# An antibody Fv against a Streptomyces PqqD family protein

The target is a PqqD family protein from Streptomyces, or possibly one domain of it. Its site combines an exposed strand, a neighbouring helix and nearby loops.

Target sequence: MIRVQATSVAERRLDVRVRNVRGVIRIAVVTEAFDLSETAAFIWRRIDPTLTAADLGAQLAAEYDVPLDEAVADTVEILQEWAVHGAIEITEPS

Starting Fv: VH: QVQLVQSGAEVKKPGASVKVSCKASGYTFTDYNISWVRQAPGQGLEWMGVILIKFGTLYAQKLQGRVTMTTDTSTSTAYMELRSLRSDDTAVYYCARSKVGIMDVWGQGTTVTVSS VL: DIQMTQSPSSLSASVGDRVTITCRASEDISNYLSWYQQKPGKAPKLLIYAADTLQTGVPSRFSGSGSGTDFTLTISSLQPEDFATYYCQQNDSRLTFGQGTKLEIK

This is the structural model for those sequences.
Amino acid sequence: MIRVQATSVAERRLDVRVRNVRGVIRIAVVTEAFDLSETAAFIWRRIDPTLTAADLGAQLAAEYDVPLDEAVADTVEILQEWAVHGAIEITEPS
Amino acid sequence: QVQLVQSGAEVKKPGASVKVSCKASGYTFTDYNISWVRQAPGQGLEWMGVILIKFGTLYAQKLQGRVTMTTDTSTSTAYMELRSLRSDDTAVYYCARSKVGIMDVWGQGTTVTVSS
Amino acid sequence: DIQMTQSPSSLSASVGDRVTITCRASEDISNYLSWYQQKPGKAPKLLIYAADTLQTGVPSRFSGSGSGTDFTLTISSLQPEDFATYYCQQNDSRLTFGQGTKLEIK
């Protein structure tokens, strides 16, 4: 597992299934299912191989009007947890 | 002192539900996650899921949508509800404070017995 | 999923013995391995994380080593309170526990 940094890029795994269950976004991987919070769902929808964790955090900061440093830190944290639980893959800077 | 204190033992019939509480103290509740692990008599540890306090919940799919994990941040308490109980759900249920899959502080465990 | 296989399943040892328990991952997990101790009727207790880092308050007779696929927990001089079941657990991807190693008094 790679430690996620602000410069890391995430990619959703191809075997992830996404559903909306009574307004809660649920993602399912091989052995696990996630119920995402509103802000986690915001980040999840915007994962893109051209965007870093810092880029995603900047979008979160703008949407929810929160400090940039805090938004980037939260984004790194959730990406790290998703990587540990097999929902995403991380590409690291060298 | 970091501590997780769980609710007391439960005896249930098949088909019922159980809700186990886990009260956290001694740390900032939102700084860590809460994992749930169970252990059937004489068996090893089985991971059930994790509450990512800020980001939602993650469940082991083996529990077939029968589990719900929630928190009340105002009381620093996590809950695990298991529905449609079966006899093979008889186990000790643990909560644990966790981060990135490392469980560094555990509750004392809650024995749930499912019998007809 | 990453399978974690512990060896031996059980062993008997005497106080003062050096004890070694192994854990093998089905694929490279770098150093993302933890060891837990569980005494009968008690919750598990974290001993070691990141393969070789001792958790605060754990006696120095416990040590961990390994990276990749092969990991070892060592107790340098067994004490009466060390008779327990030991679990390895990987946190590289999709968290899995080993099946446990029961350490009994001889």

Every structure and binding outcome here comes from computer prediction, not from measurement. Binder residues carry H: or L: for the heavy or light chain, target residues have no prefix, and numbering is sequential along each chain. Each step makes one swap in the template, the best design so far.

At the start, CDR-H2 runs along the target's strand at Ala33 to Asp35 and reaches the helix at Asp74 to Glu81. CDR-H3 and CDR-L3 meet the helix end, around Val84 and His85.

## The light chain and the target's N-terminus

Step 1 puts phenylalanine in place of L:Tyr32, which rests on Met1 and hydrogen-bonds to its backbone. With this swap, predicted affinity is preserved, and the template stays. The ring still lies on Met1 without the hydrogen bond, so the hydroxyl seems dispensable.

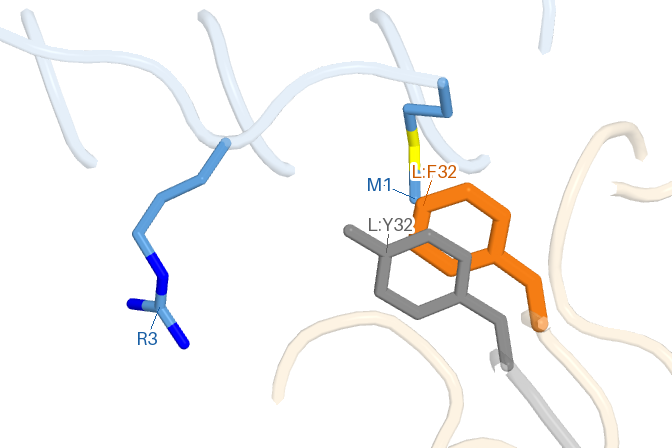
Phenylalanine in place of L:Tyr32 near Met1 and Arg3, with the old side chain gray, the new one orange and target residues blue. In every panel, a dashed line is a polar contact in that particular model; the description keeps to bonds found in a majority of the models.

Step 2 tries arginine in place of L:Ser93, which only grazes Val84 and Gly86. Relative to the template, the modelled interaction is stronger, and this design becomes the template. The arginine itself merely brushes Ala83, Val84 and Gly86. Around it, hydrogen bonds to Met1 give way to bonds from the L:Asn91 and L:Asp92 backbone to Arg3, which L:Tyr32 now also touches, and L:Asp1 bonds to Thr31. The benefit may therefore be indirect.

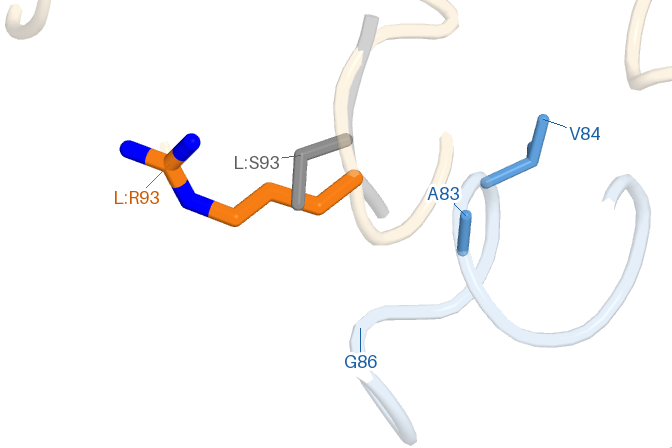
Arginine in place of L:Ser93, with Ala83, Val84 and Gly86.

Step 3 places glutamate at L:Asn91, whose backbone bonds to Arg3. Per the model, this probably lowers affinity. The glutamate finds no lasting partner, L:Asp92 also lets go of Arg3, and H:Val100 leaves Val84. A longer, charged side chain may unsettle the loop.

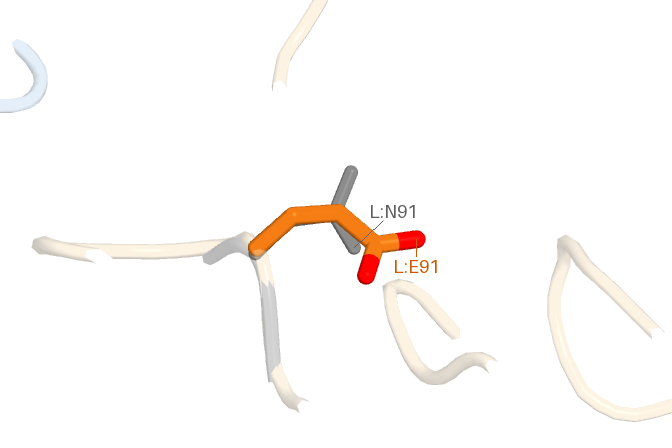
Glutamate in place of L:Asn91, with the old binder overlaid on the new pose and no target residue near enough to draw.

Step 4 has serine in place of L:Asp92, the other backbone partner of Arg3. Predicted affinity falls steeply, and no reliable binding arrangement emerges. One possibility is that a negative charge here helps hold the positive Arg3 nearby.

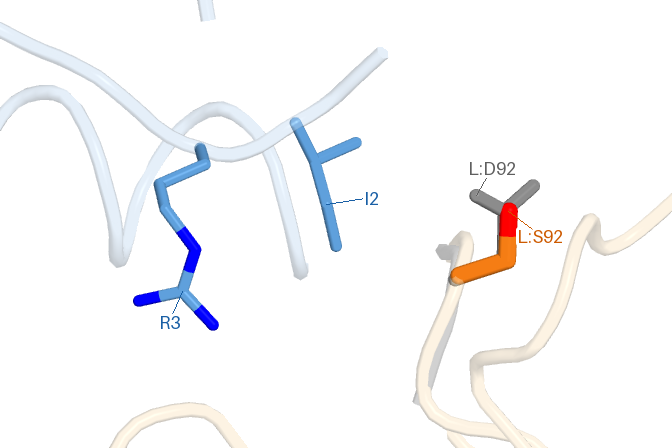
Serine in place of L:Asp92, with Ile2 and Arg3.

## CDR-H3 and its light-chain neighbours

Step 5 puts leucine in place of H:Lys99, at the fringe of Glu77 and Glu81. The modelled interaction is weaker than the template's. Leucine is just as peripheral, and both light-chain backbone bonds to Arg3 disappear. A hydrocarbon side chain plausibly suits this acidic neighbourhood poorly.

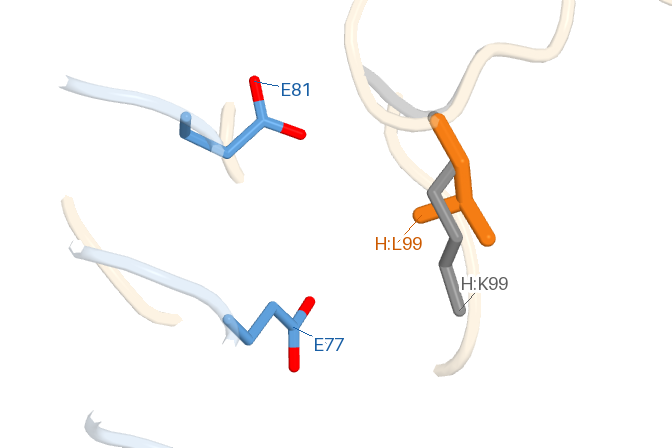
Leucine in place of H:Lys99, with Glu77 and Glu81.

Step 6 tries alanine in place of L:Tyr32, now lying against both Met1 and Arg3. The model suggests that this lowers affinity. Alanine keeps only Met1, and although H:Val100 and L:Asn31 also reach Met1, the backbone bonds to Arg3 are lost. The ring probably helps position that arginine.

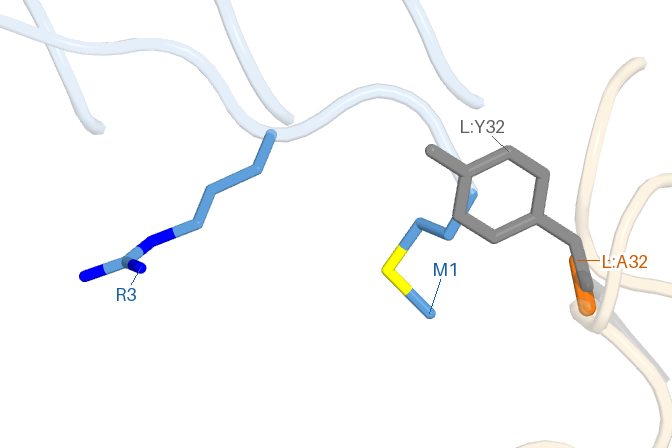
Alanine in place of L:Tyr32, with Met1 and Arg3.

Step 7 introduces phenylalanine in place of H:Ile102, which touches Met1. Predicted affinity holds, and the template is unchanged. The ring makes no persistent target contact, while nearby gains and losses, including a change in how Arg3 is held, appear to balance.

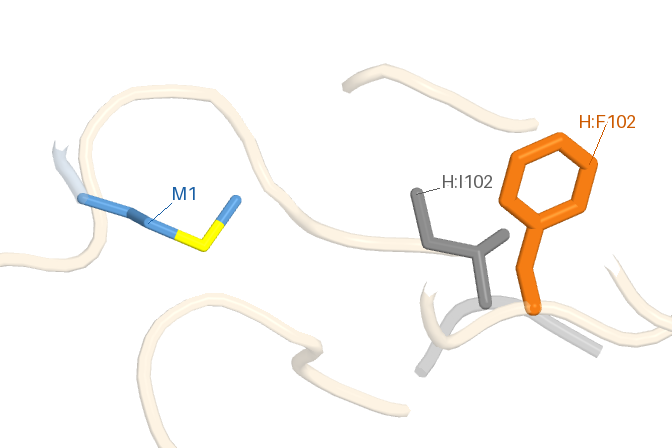
Phenylalanine in place of H:Ile102, with Met1.

Step 8 puts glutamine in place of L:Leu95, which sits against His85. Relative to the template, the computed interaction is far weaker, with no trustworthy pose. A polar amide may be costly here, both beside the histidine and where the two antibody chains meet.

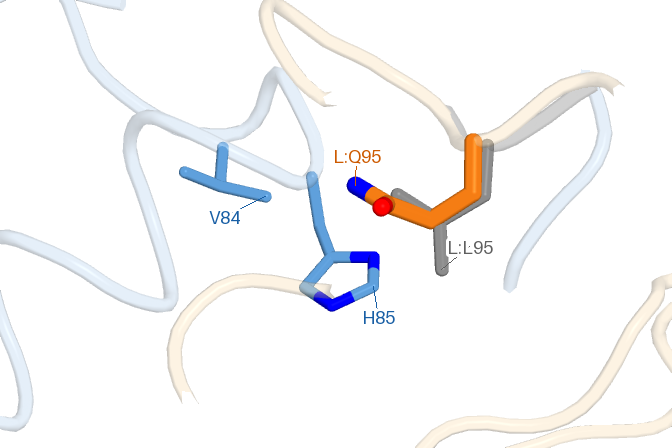
Glutamine in place of L:Leu95, with Val84 and His85.

## CDR-H2 between strand and helix

Step 9 tries arginine in place of H:Phe55, whose backbone bonds to Ser37 and whose ring nestles among Ala40, Asp74, Glu77 and Ile78. According to the model, this likely reduces affinity. Arginine forms salt bridges with Asp74 and Glu77, but H:Lys54 loses its own to the same pair, and of the packing only Ile78 remains. The swap seems to give up a well-fitted ring just to duplicate a neighbour's job.

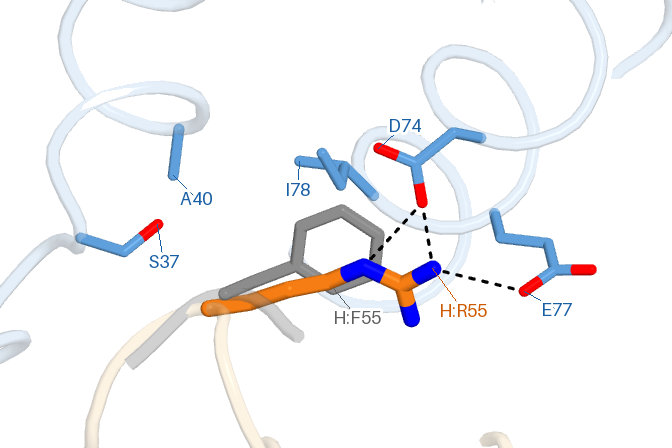
Arginine in place of H:Phe55, with Ser37, Ala40, Asp74, Glu77 and Ile78.

Step 10 has phenylalanine in place of H:Leu52, which lies against Phe34 and Glu81. Predicted affinity slips. The ring keeps both partners, yet the light chain loses Arg3. Extra bulk may shift the Fv, though the local contacts do not explain the decline.

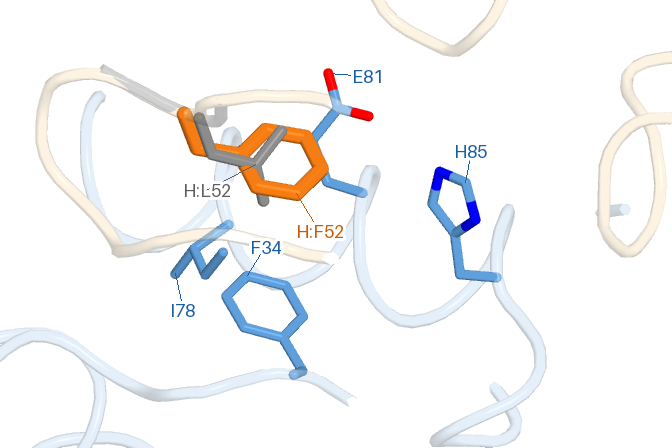
Phenylalanine in place of H:Leu52, with Phe34, Ile78, Glu81 and His85.

Step 11 puts aspartate in place of H:Tyr59, which pairs backbone to backbone with Ala33. The modelled interaction is much weaker than the template's, and the complex has no dependable geometry. Aspartate favors strands less than tyrosine does and brings negative charge near Asp35, either of which could disrupt the pairing.

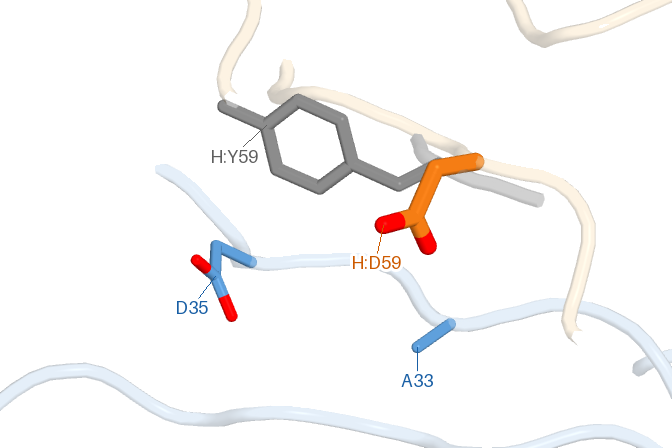
Aspartate in place of H:Tyr59, with Ala33 and Asp35.

Step 12 tries alanine in place of H:Leu58, which contacts Ala33, Phe34 and His85. Per the model, affinity probably does not change, so the template stands. Alanine retains only Phe34, and the light chain trades Arg3 for hydrogen bonds to Met1. Leucine's additional contacts apparently contribute little.

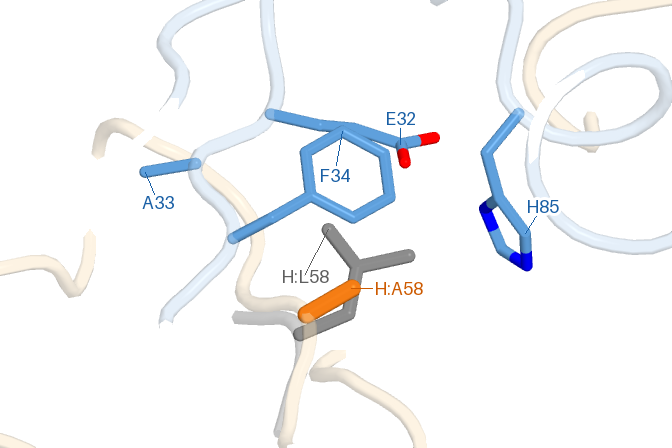
Alanine in place of H:Leu58, with Glu32, Ala33, Phe34 and His85.

## Around Glu81 and His85

Step 13 puts histidine in place of H:Lys99, on the edge of Glu77 and Glu81. Predicted affinity is preserved, and lysine stays. Histidine only skims Gln80 and Glu81. Taken with leucine, this suggests that the position prefers a polar side chain but need not carry a full positive charge.

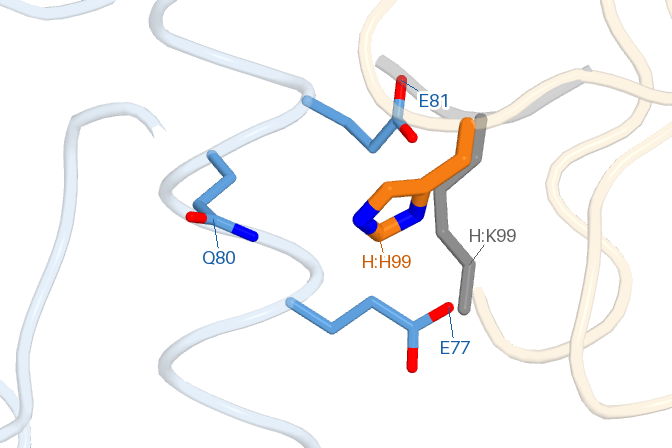
Histidine in place of H:Lys99, with Glu77, Gln80 and Glu81.

Step 14 has phenylalanine in place of H:Leu58, the neighbour of Ala33, Phe34 and His85. The computed interaction is stronger, and this becomes the template. The ring keeps Phe34 and His85 and reaches Trp82, while L:Leu95 comes away from His85 and H:Phe55 adds Thr39. Since alanine matches leucine, the gain likely comes from entering an aromatic cluster that neither smaller side chain fills.

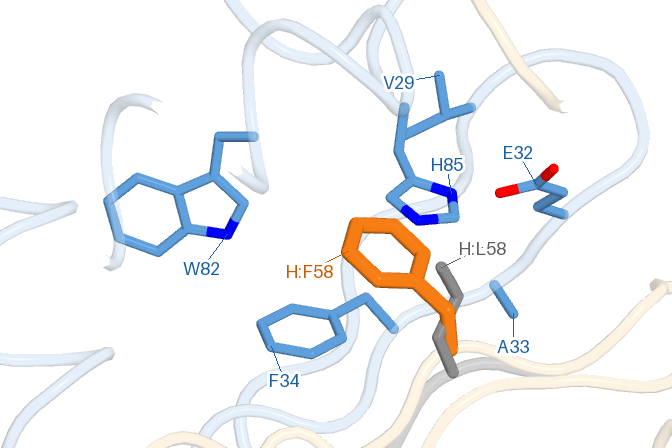
Phenylalanine in place of H:Leu58, with Phe34, Trp82 and His85 among the surrounding residues.

Step 15 tries serine in place of H:Val100, which leans on Gln80 and Val84 and bonds through its backbone to Glu81. The model indicates that this probably lowers affinity. The hydrogen bond survives, but the packing goes, and the light chain shifts from Arg3 toward Met1. This helix face seems to need nonpolar cover.

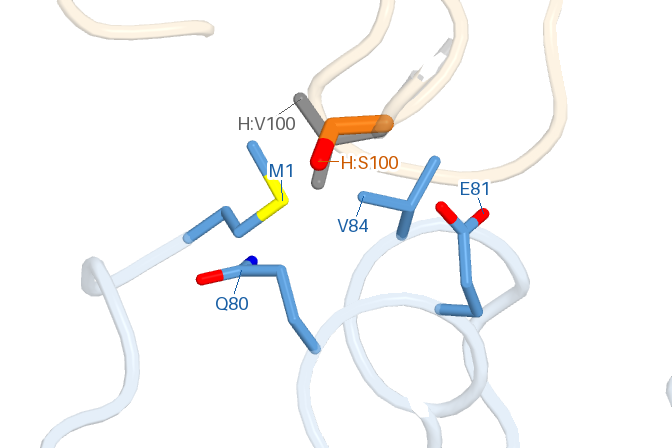
Serine in place of H:Val100, with Met1, Gln80, Glu81 and Val84.

## The flanks of the site

Step 16 puts glutamate in place of L:Asp92, whose backbone bonds to Arg3. Predicted affinity climbs, and the swap joins the template. The Arg3 bond persists, and L:Arg94 gains a hydrogen bond to the backbone of His85. Set beside serine, this points to a preference for negative charge, perhaps better placed by the longer side chain, although no salt bridge appears.

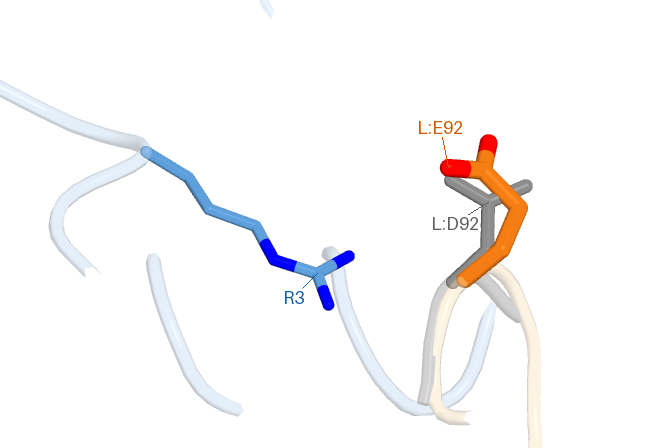
Glutamate in place of L:Asp92, with Arg3.

Step 17 has lysine in place of H:Thr57, a backbone partner of Asp35. The modelled interaction is neither stronger nor weaker, so threonine stays. The pairing is intact and lysine adds no salt bridge, suggesting that the main chain does the work here.

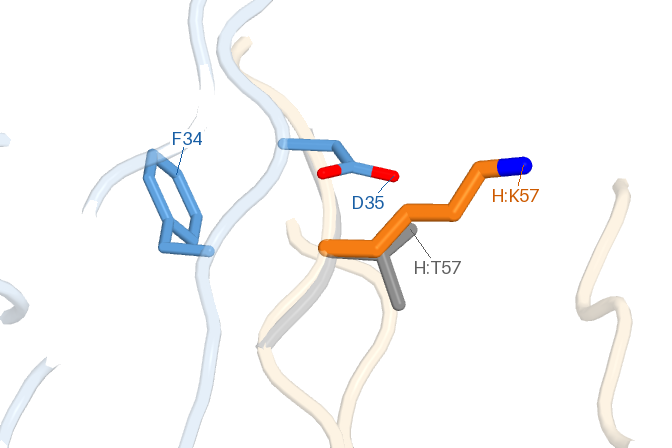
Lysine in place of H:Thr57, with Phe34 and Asp35.

Step 18 tries valine in place of L:Tyr32, which covers Met1 and Arg3. Per the model, affinity probably drops sharply, and no credible pose is found. Across the variants tried here, an aromatic ring seems to be what matters. The contacts do not reveal why valine fares worse than alanine.

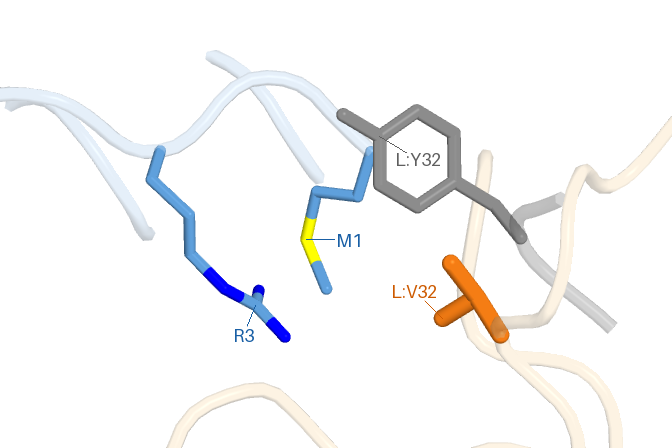
Valine in place of L:Tyr32, with Met1 and Arg3.

## The interface as a whole

The best design is the template from step 16, carrying L:Arg93, H:Phe58 and L:Glu92. It is predicted to bind far better than the starting Fv, with moderate confidence in the modelled interface.

Final Fv: VH: QVQLVQSGAEVKKPGASVKVSCKASGYTFTDYNISWVRQAPGQGLEWMGVILIKFGTFYAQKLQGRVTMTTDTSTSTAYMELRSLRSDDTAVYYCARSKVGIMDVWGQGTTVTVSS VL: DIQMTQSPSSLSASVGDRVTITCRASEDISNYLSWYQQKPGKAPKLLIYAADTLQTGVPSRFSGSGSGTDFTLTISSLQPEDFATYYCQQNERRLTFGQGTKLEIK

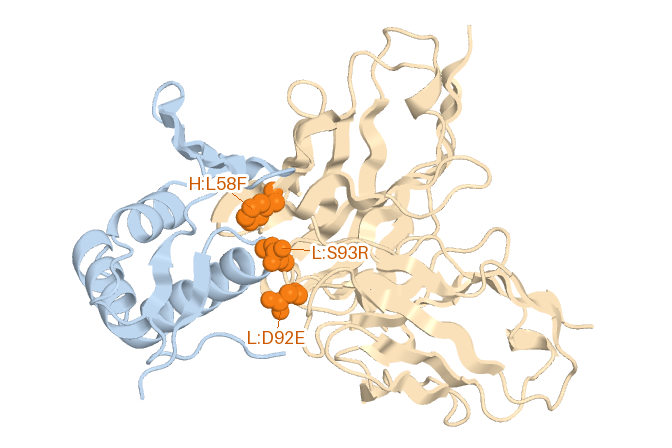
The whole final complex, with the target pale blue, the binder pale orange and side chains that differ from the start as orange spheres.

The predictions favor a CDR-H2 that pairs with the target's strand through the backbone of H:Thr57 and H:Tyr59 and sets two aromatic rings into the site: H:Phe55 by Ala40 and Ile78, and H:Phe58 among Phe34, Trp82 and His85. Beside them, H:Lys54 supplies the positive charge for Asp74 and Glu77. Medium-sized nonpolar side chains are favored at H:Leu52, H:Val100 and L:Leu95, and a polar one at H:Lys99.

Near Met1 and Arg3, the predictions favor an aromatic ring at L:32 and an acid at L:92, preferably glutamate. Arginine at L:93 is also favored, apparently through its effect on its neighbours.

They argue against acids at H:59 or L:91, arginine at H:55, a ring at H:52, leucine at H:99, polar replacements at H:100 or L:95, and removing either the ring at L:32 or the charge at L:92.